# Redesigning a nanobody against a bacterial N-acetyltransferase domain-containing protein

The target is a bacterial N-acetyltransferase domain-containing protein: MQIECCTEEHIEICASLLSQVYAEPEYGENWKDTDACSYLKRFYKIEPTGCFVAIKNKEIIGAIFSYSYPWQAETLIYIQELFVSVKYRNMGIAKSLLNSLGNGKTVRAWLVANDNTSASGFYKKMGFKKNSSYKLNSGQINT

The starting nanobody, numbered sequentially rather than by an antibody scheme: EVQLVESGGGVVQPGGSLRLSCVASRIKEPLKYMAWYRQTPGNQRDWLATIFLNGKAFYADSVKGRFTVSRDNAKNTVYLQMNSLRPEDTALYYCRDPITGYWGQGTLVTVSS

A model of the two together, with the target as the first chain:
């Protein structure tokens, strides 16, 4: 298993994988491949250097899409997506992808994860802590 | 190491059709992904389509509806069916393994009256 920089030609492959992973019962999502492509391409274009793929047996089996931004006196990383093929879970792939973001240094990062999925337990094991002061809010902007 | 060989290029009139082939050799298993690109003089190679082992395919907007990619895994071959060809489709056409980064040698398609 090898971690490589994501390139633009990987996006369709990553999009197909995202659709498969998030269709699993614990997520229950329904991504058309074209929608997944548009989604990942947008975040890839924001910061290509924050995007990595995991390769095993000449197959893309996981990916991470992130971008950085200034926050007061530091630079933070937001993890937009981290997903691993269900066939290759529990093999340290998500950890390897996550560790690719720091260029060998400790960095502070933020993400949103569904508490009712295995993602919550993974991030806890990686040392992430839930923020008790912030809540996710959603709504419609009427025009 | 994988070897990719394109064929089927040639001269065709506008509105015509052409089918390109890409044969992969020196492999133990069929490639998981195969992509088609094209290049005009003085420009970068442009992505056209990617086909997965199971036949799922993605297309660039510029060729959607006119080009179709398919594969025969028993022959380790990927095809690009090009219909409704236009002069701007004149290019050197390549196949590529997007994982290993290997390119074929290319096959020339010329669309002219």
């Amino acid at each position: 298993m090898q971690i490589e920089c994501c390139t633009e030609e990987h996006i369709e492959i990553c999009a197909s994988l995202l659709s498969q992973v998030y269709a699993e019962p614990e997520y229950g999502e329904n991504w058309k491949d074209t929608d997944a492509c548009s989604y990942l391409k947008r975040f890839y274009k924001i910061e290509p250097t924050g995007c990595f793929v995991a390769i095993k047996n000449k197959e893309i089996i996981g990916a991470i899409f992130s971008y950085s931004y200034p926050w007061q006196a530091e630079t933070l990383i937001y993890i937009q997506e981290l997903f691993v093929s269900v066939k290759y879970r529990n093999m340290g792939i998500a950890k390897s992808l996550l560790n690719s973001l720091g260029n060998g240094k400790t960095v502070r990062a933020w993400l949103v994860a569904n508490d009712n999925t295995s993602a919550s337990g993974f991030y806890k094991k990686m040392g992430f802590k839930k923020n008790s002061s912030y809540k996710l809010n959603s709504g419609q902007i009427n025009t | 190491e994988v070897q990719l060989v394109e064929s089927g290029g040639g001269v065709v009139q506008p509105g015509g059709s052409l089918r390109l082939s890409c044969v992969a050799s020196r492999i133990k298993e069929p490639l998981k992904y195969m992509a088609w690109y094209r290049q005009t003089p003085g420009n970068q190679r442009d992505w056209l389509a990617t086909i997965f082992l199971n036949g799922k395919a993605f297309y660039a907007d510029s060729v959607k509806g006119r080009f179709t990619v398919s594969r025969d895994n028993a022959k380790n071959t990927v095809y690009l069916q090009m219909n409704s060809l236009r002069p701007e489709d004149t290019a050197l056409y390549y196949c590529r393994d997007p994982i290993t980064g290997y390119w074929g040698q290319g096959t020339l398609v010329t669309v002219s009256s």

Every structure and outcome here is a prediction from a modeled interface, not a measurement.

Round 1. We begin with F52W+T100E in the binder, which scores far below the starting design. F52, in CDR2, lies against I13 and S16 on a target helix, while T100, in CDR3, rests on target K58. A bigger ring and an acid beside a lysine both sound reasonable, but the variant cannot be placed reliably, so there are no new contacts to explain the drop. The start remains the working design.

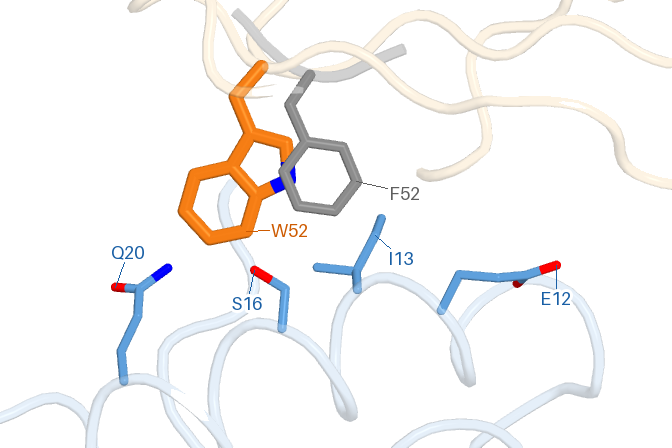
F52W near target E12, I13, S16 and Q20, with the old side chain gray, the new one orange and target residues blue. Here and below, any dashes link polar atoms that lie close in one sampled model; the text follows the consensus of the predictions, so the two can differ.

Round 2. F52W+F58L scores above the working design and replaces it. W52 keeps the contacts with target I13 and S16. Also in CDR2, F58 touches target E12, S16, D33 and C37, whereas the smaller leucine keeps only D33. Elsewhere, binder K32 gains a hydrogen bond to the backbone of target N57 and binder P98 reaches target I13, though binder Y37 loses its hydrogen bond to target E9. Perhaps the pair lets the nanobody settle a little differently.

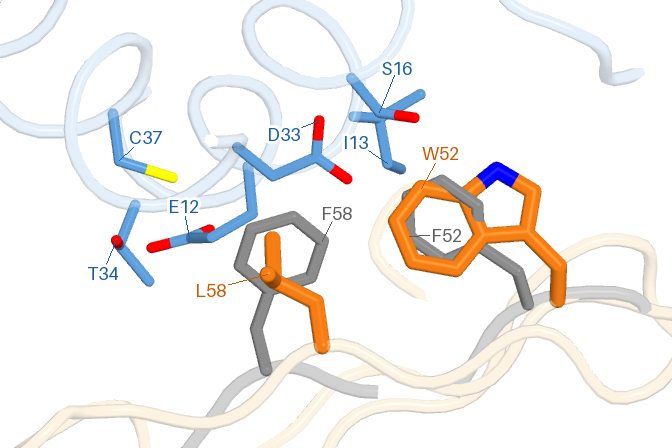
F52W+F58L beside target E12, I13, S16, D33, T34 and C37.

Round 3. Y33F+L58Y+P98L scores far below the working design, with no trustworthy placement. Y33, in CDR1, sits against target I13 and E59 and hydrogen-bonds to the backbone of target I60, and phenylalanine lacks the hydroxyl for that bond. The variant also puts a ring back beside target D33 and removes a rigid CDR3 proline from target E9 and I13. Any of these could be costly.

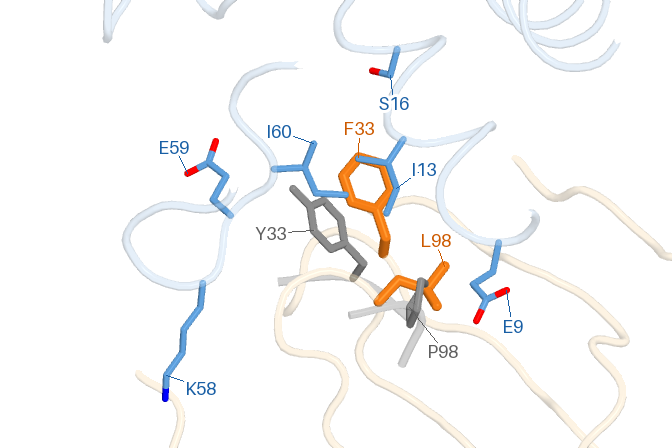
Y33F+P98L with target E9, I13, S16, K58, E59 and I60.

Round 4. With L58G+R96K, the variant scores far below the working design. Glycine removes the side chain that meets target D33 and loosens the backbone. R96, in CDR3, forms a salt bridge with target E9, and lysine keeps the charge with a shorter reach. The new complex is too uncertain to tell us which change matters.

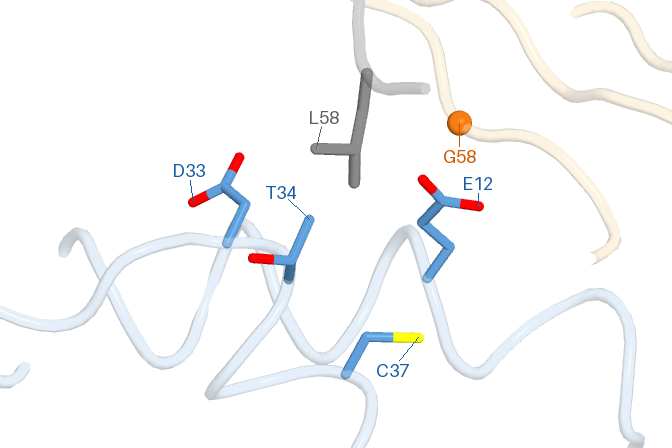
L58G near target E12, D33, T34 and C37.

Round 5. K32F+R96L scores far below the working design, and its position on the target is unresolved. Two positive side chains become hydrophobic. Phenylalanine cannot supply the side-chain hydrogen bond from CDR1 to target N57, and leucine cannot form a salt bridge with target E9, so lost polar pairing is a plausible cause.

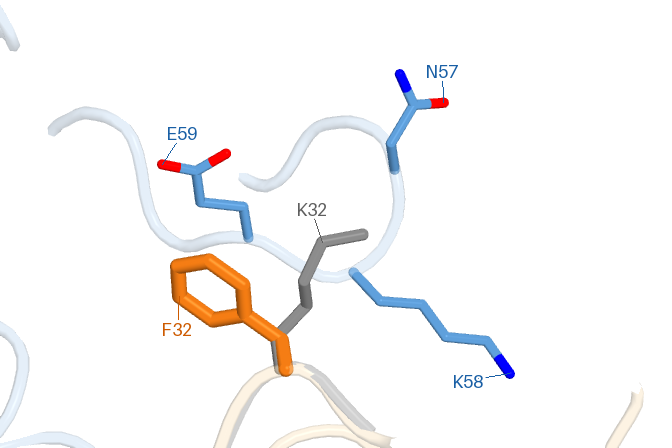
K32F laid onto the earlier design's pose, beside target N57, K58 and E59.

Round 6. Next comes Y33H+R96Q, which scores far below the working design and yields no dependable complex. Histidine is shorter than tyrosine and may not reach the backbone of target I60. Glutamine can donate hydrogen bonds but offers target E9 no opposite charge. Simply staying polar at both positions appears insufficient.

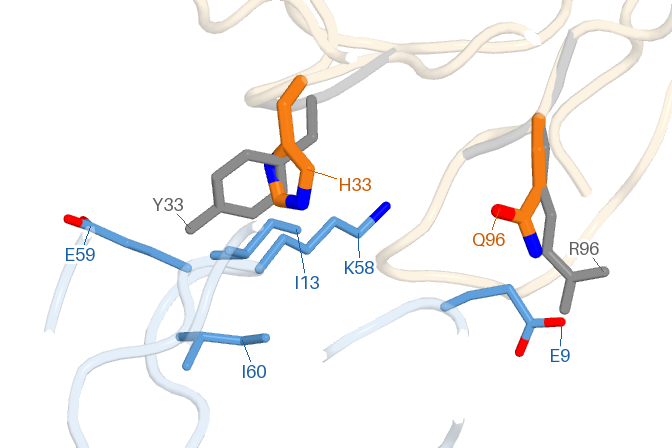
Y33H+R96Q on the earlier design's pose, with target E9, I13, K58, E59 and I60.

Round 7. Y33L+Y59F+P98L scores far below the working design, with no clear fit. Binder Y59, in CDR2, only grazes target T34, so the other changes are likelier suspects. Leucine at 33 has neither the ring that meets target I13 and E59 nor the hydroxyl for target I60. Leucine at 98 is bulkier and more flexible than the proline beside target E9 and I13.

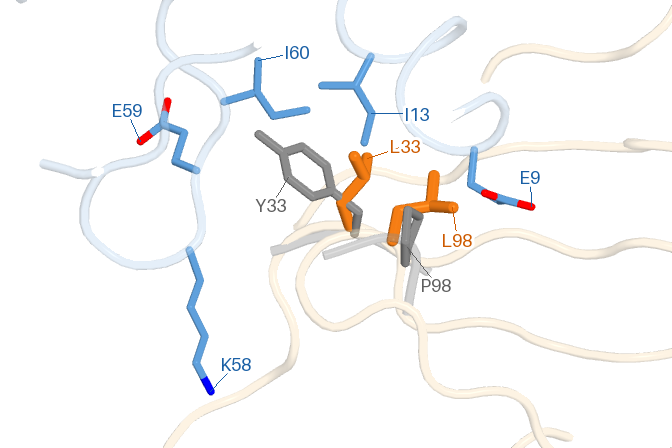
Y33L+P98L on the earlier design's pose, with target E9, I13, K58, E59 and I60.

Round 8. The combination K32N+T50R+P98T scores far below the working design. It shortens the side chain reaching target N57, puts a long cation where CDR2's T50 just brushes target E12, and removes the proline against target E9 and I13. An arginine might pair with that E12, but no credible arrangement emerges, and we cannot separate the three effects.

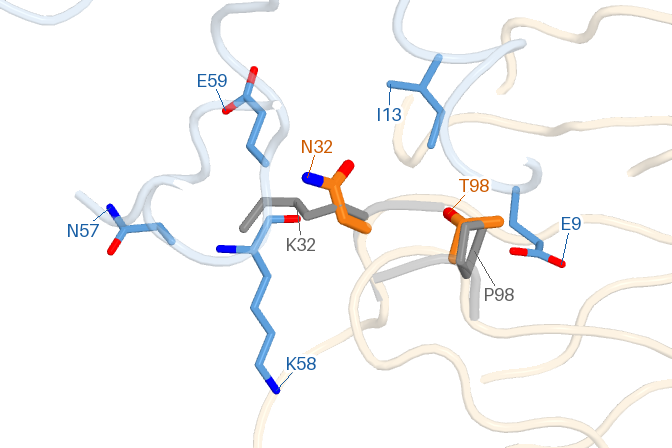
K32N+P98T on the earlier design's pose, with target E9, I13, N57, K58 and E59.

Round 9. Y33W+R96Q scores far below the working design and cannot be positioned with confidence. Tryptophan keeps an aromatic face for target I13, but it is larger and carries its hydrogen-bond donor elsewhere. As in round 6, glutamine removes the charge facing target E9, so neither round tests position 33 alone.

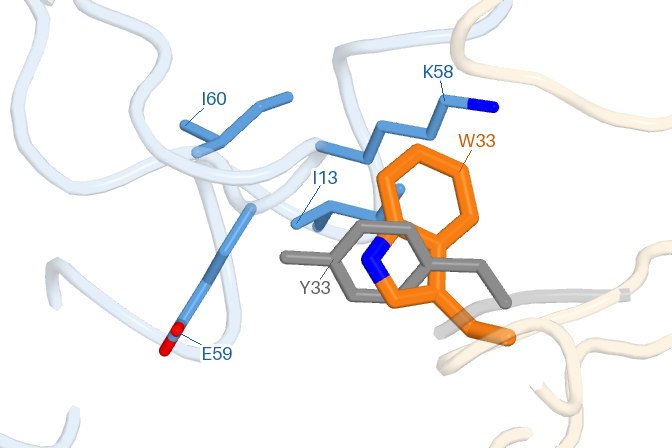
Y33W on the earlier design's pose, among target I13, K58, E59 and I60.

Round 10. K32Y+W52F+T100D scores above the working design, and all three changes carry forward. Y32 trades the bond to target N57 for one to target E59, lying along K58 and E59. T100 has no lasting contact by this stage, whereas D100 forms a salt bridge with target K58. The restored F52 only skims target S16. Binder L58 and D61 pick up target S16 and T34 respectively, while binder K56 loses its salt bridge to target D33. The new charge pair may help, but it is not tested alone.

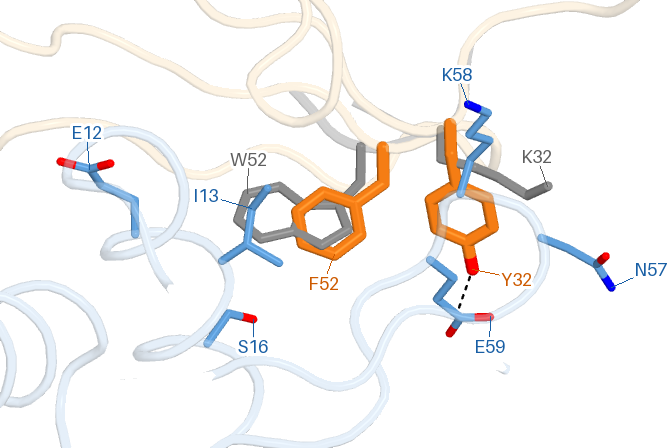
K32Y+W52F with target E12, I13, S16, N57, K58 and E59.

Round 11. Y32R+R96E scores far below the new working design, leaving no reliable model of the complex. Arginine replaces the ring beside target K58 and E59, and glutamate replaces the partner of target E9. Each change could bring like charges together, positive near K58 and negative near E9, so repulsion is a reasonable guess.

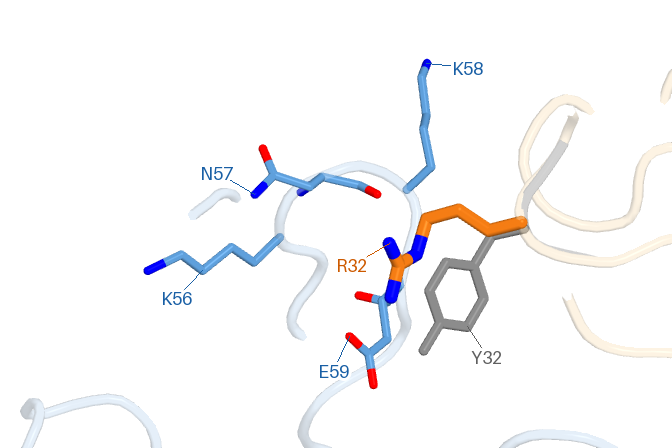
Y32R on the earlier design's pose, beside the target's K56, N57, K58 and E59.

Round 12. Y32K+T50M scores about level with the working design, which stays as it is. K32 bonds to the backbone of target N57 in place of tyrosine's bond to target E59. Methionine reaches target E12 and I13, where threonine hardly makes contact. Binder Y37, F52 and K56 recover their interactions with target E9, S16 and D33 respectively, while binder L58 and D61 lose those just gained. Gains and losses seem to cancel.

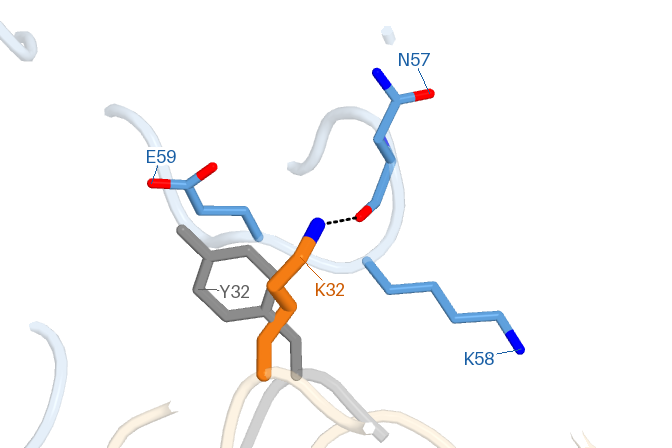
Y32K beside target N57, K58 and E59.

Round 13. The pair Y33I+L58H scores far below the working design, with its placement in doubt. Isoleucine cannot reproduce tyrosine's hydrogen bond to target I60, and histidine puts a polar ring where leucine meets target S16 and D33. Every variant lacking Y33 has fared poorly so far, though always with other changes alongside.

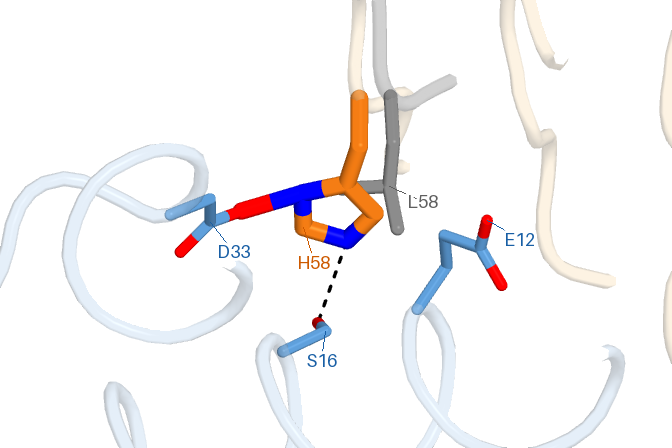
L58H near target E12, S16 and D33.

Round 14. F52N+R96Y scores below the working design. F52's light touch on target S16 gives way to an asparagine with no consistent contact. Y96 still leans on target E9 but cannot form the salt bridge. A neutral residue at 96 can therefore sit in the modeled interface, and the decline may reflect the lost charge, the lost ring at 52, or both.

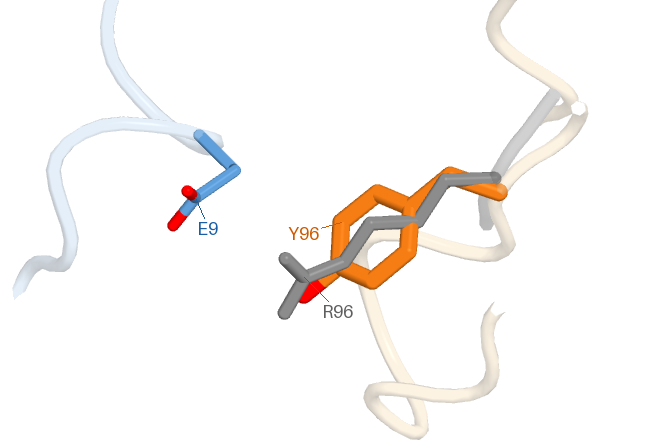
R96Y beside target E9.

Round 15. Y32W+R96S scores far below the working design and finds no convincing orientation. Tryptophan lacks the hydroxyl that tyrosine offers target E59. Serine has neither the charge nor the length of arginine, so it probably gives up both the pairing and the packing with target E9.

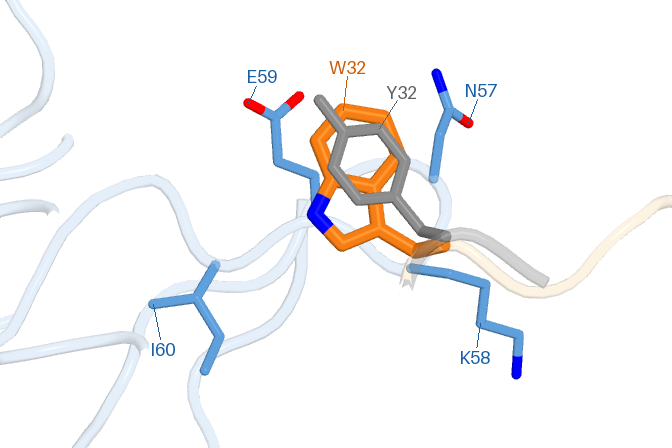
Y32W on the earlier design's pose, with target N57, K58, E59 and I60.

Round 16. Y32K+R96K scores above the working design and takes its place. K32 leaves target E59, bonds to the backbone of target N57 and rests on target K58. K96 lies against target E9 without arginine's salt bridge. Binder F52 settles onto target S16 as binder L58 leaves it, and binder K56 regains its salt bridge with target D33. So the bridge at 96 is dispensable here, which casts suspicion on L58G in round 4, although the background differs.

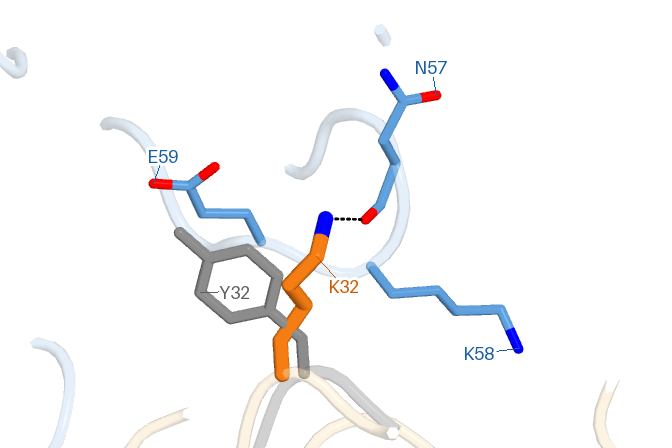
Y32K with target N57, K58 and E59.

Round 17. Y33V+K56Q scores far below the working design, with no well-defined complex. Valine is short and has no hydroxyl for the backbone of target I60. Binder K56, in CDR2, hydrogen-bonds to target S16 and pairs with target D33; glutamine might keep the hydrogen bond but not the salt bridge. Either loss could contribute.

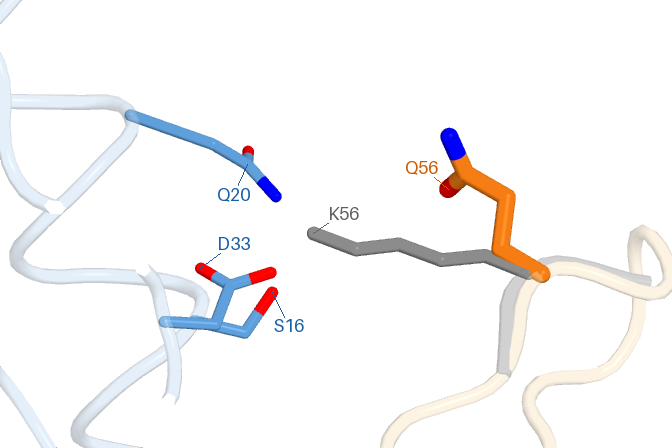
K56Q on the earlier design's pose, near target S16, Q20 and D33.

Round 18. I99L+D100E scores roughly even with the working design and is not kept. In CDR3, L99 retains isoleucine's contacts with target K58 and I60 but loses target I55. The longer E100 makes no persistent contact, giving up the salt bridge to target K58. The contacts do not explain why these losses cost so little.

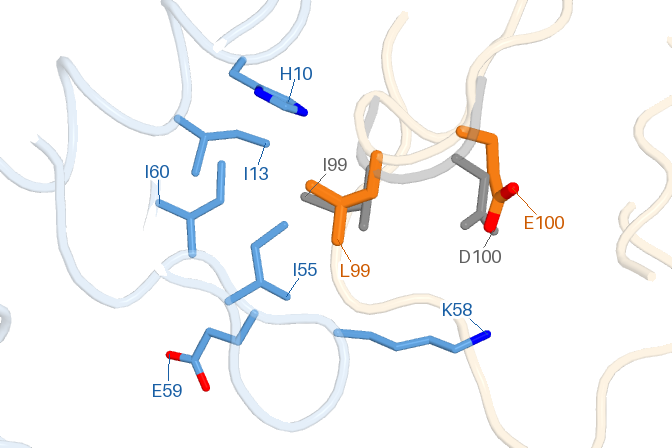
I99L+D100E with target H10, I13, I55, K58, E59 and I60.

The best design overall comes from round 16. It differs from the start by F58L+R96K+T100D, scores far above it, and has a confidently predicted interface.

Its sequence is: EVQLVESGGGVVQPGGSLRLSCVASRIKEPLKYMAWYRQTPGNQRDWLATIFLNGKALYADSVKGRFTVSRDNAKNTVYLQMNSLRPEDTALYYCKDPIDGYWGQGTLVTVSS

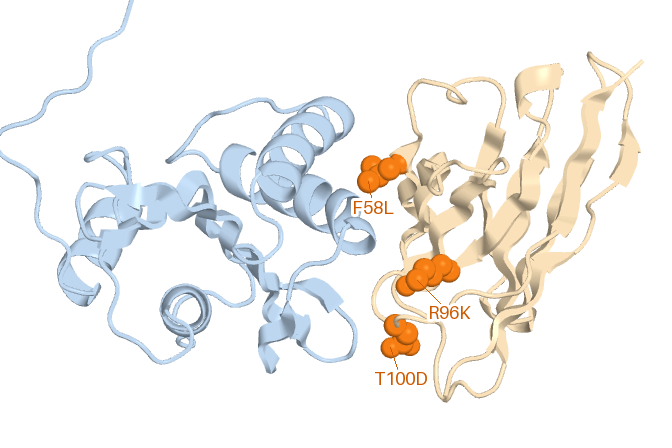
The final complex, with the target pale blue, the binder pale orange and the side chains of F58L+R96K+T100D as orange spheres.

What does this target want from a binder? Along its loop and strands from I55 to I60, the predictions favor a tyrosine at binder position 33, bonding to the backbone of target I60 while its ring meets target I13 and E59. Lysine or tyrosine at 32 supplies another hydrogen bond, and isoleucine or leucine at 99 covers target K58 and I60. Aspartate at 100 pairs with target K58, though that bridge appears optional.

On the target's helices, the predictions favor a long, positive side chain at binder position 96, joining P98 and framework W103 against target E9. They also favor an aromatic ring at 52 by target S16, lysine at 56 for target S16 and D33, and leucine at 58 against target E12 and D33, with framework W47 also covering E12.

The predictions argue against replacing binder Y33 or P98, putting a neutral or acidic residue at 96, or using glycine, histidine or tyrosine at 58. All of these changes come in combination with others, so the recurring patterns at 33 and 96 are the firmest guides.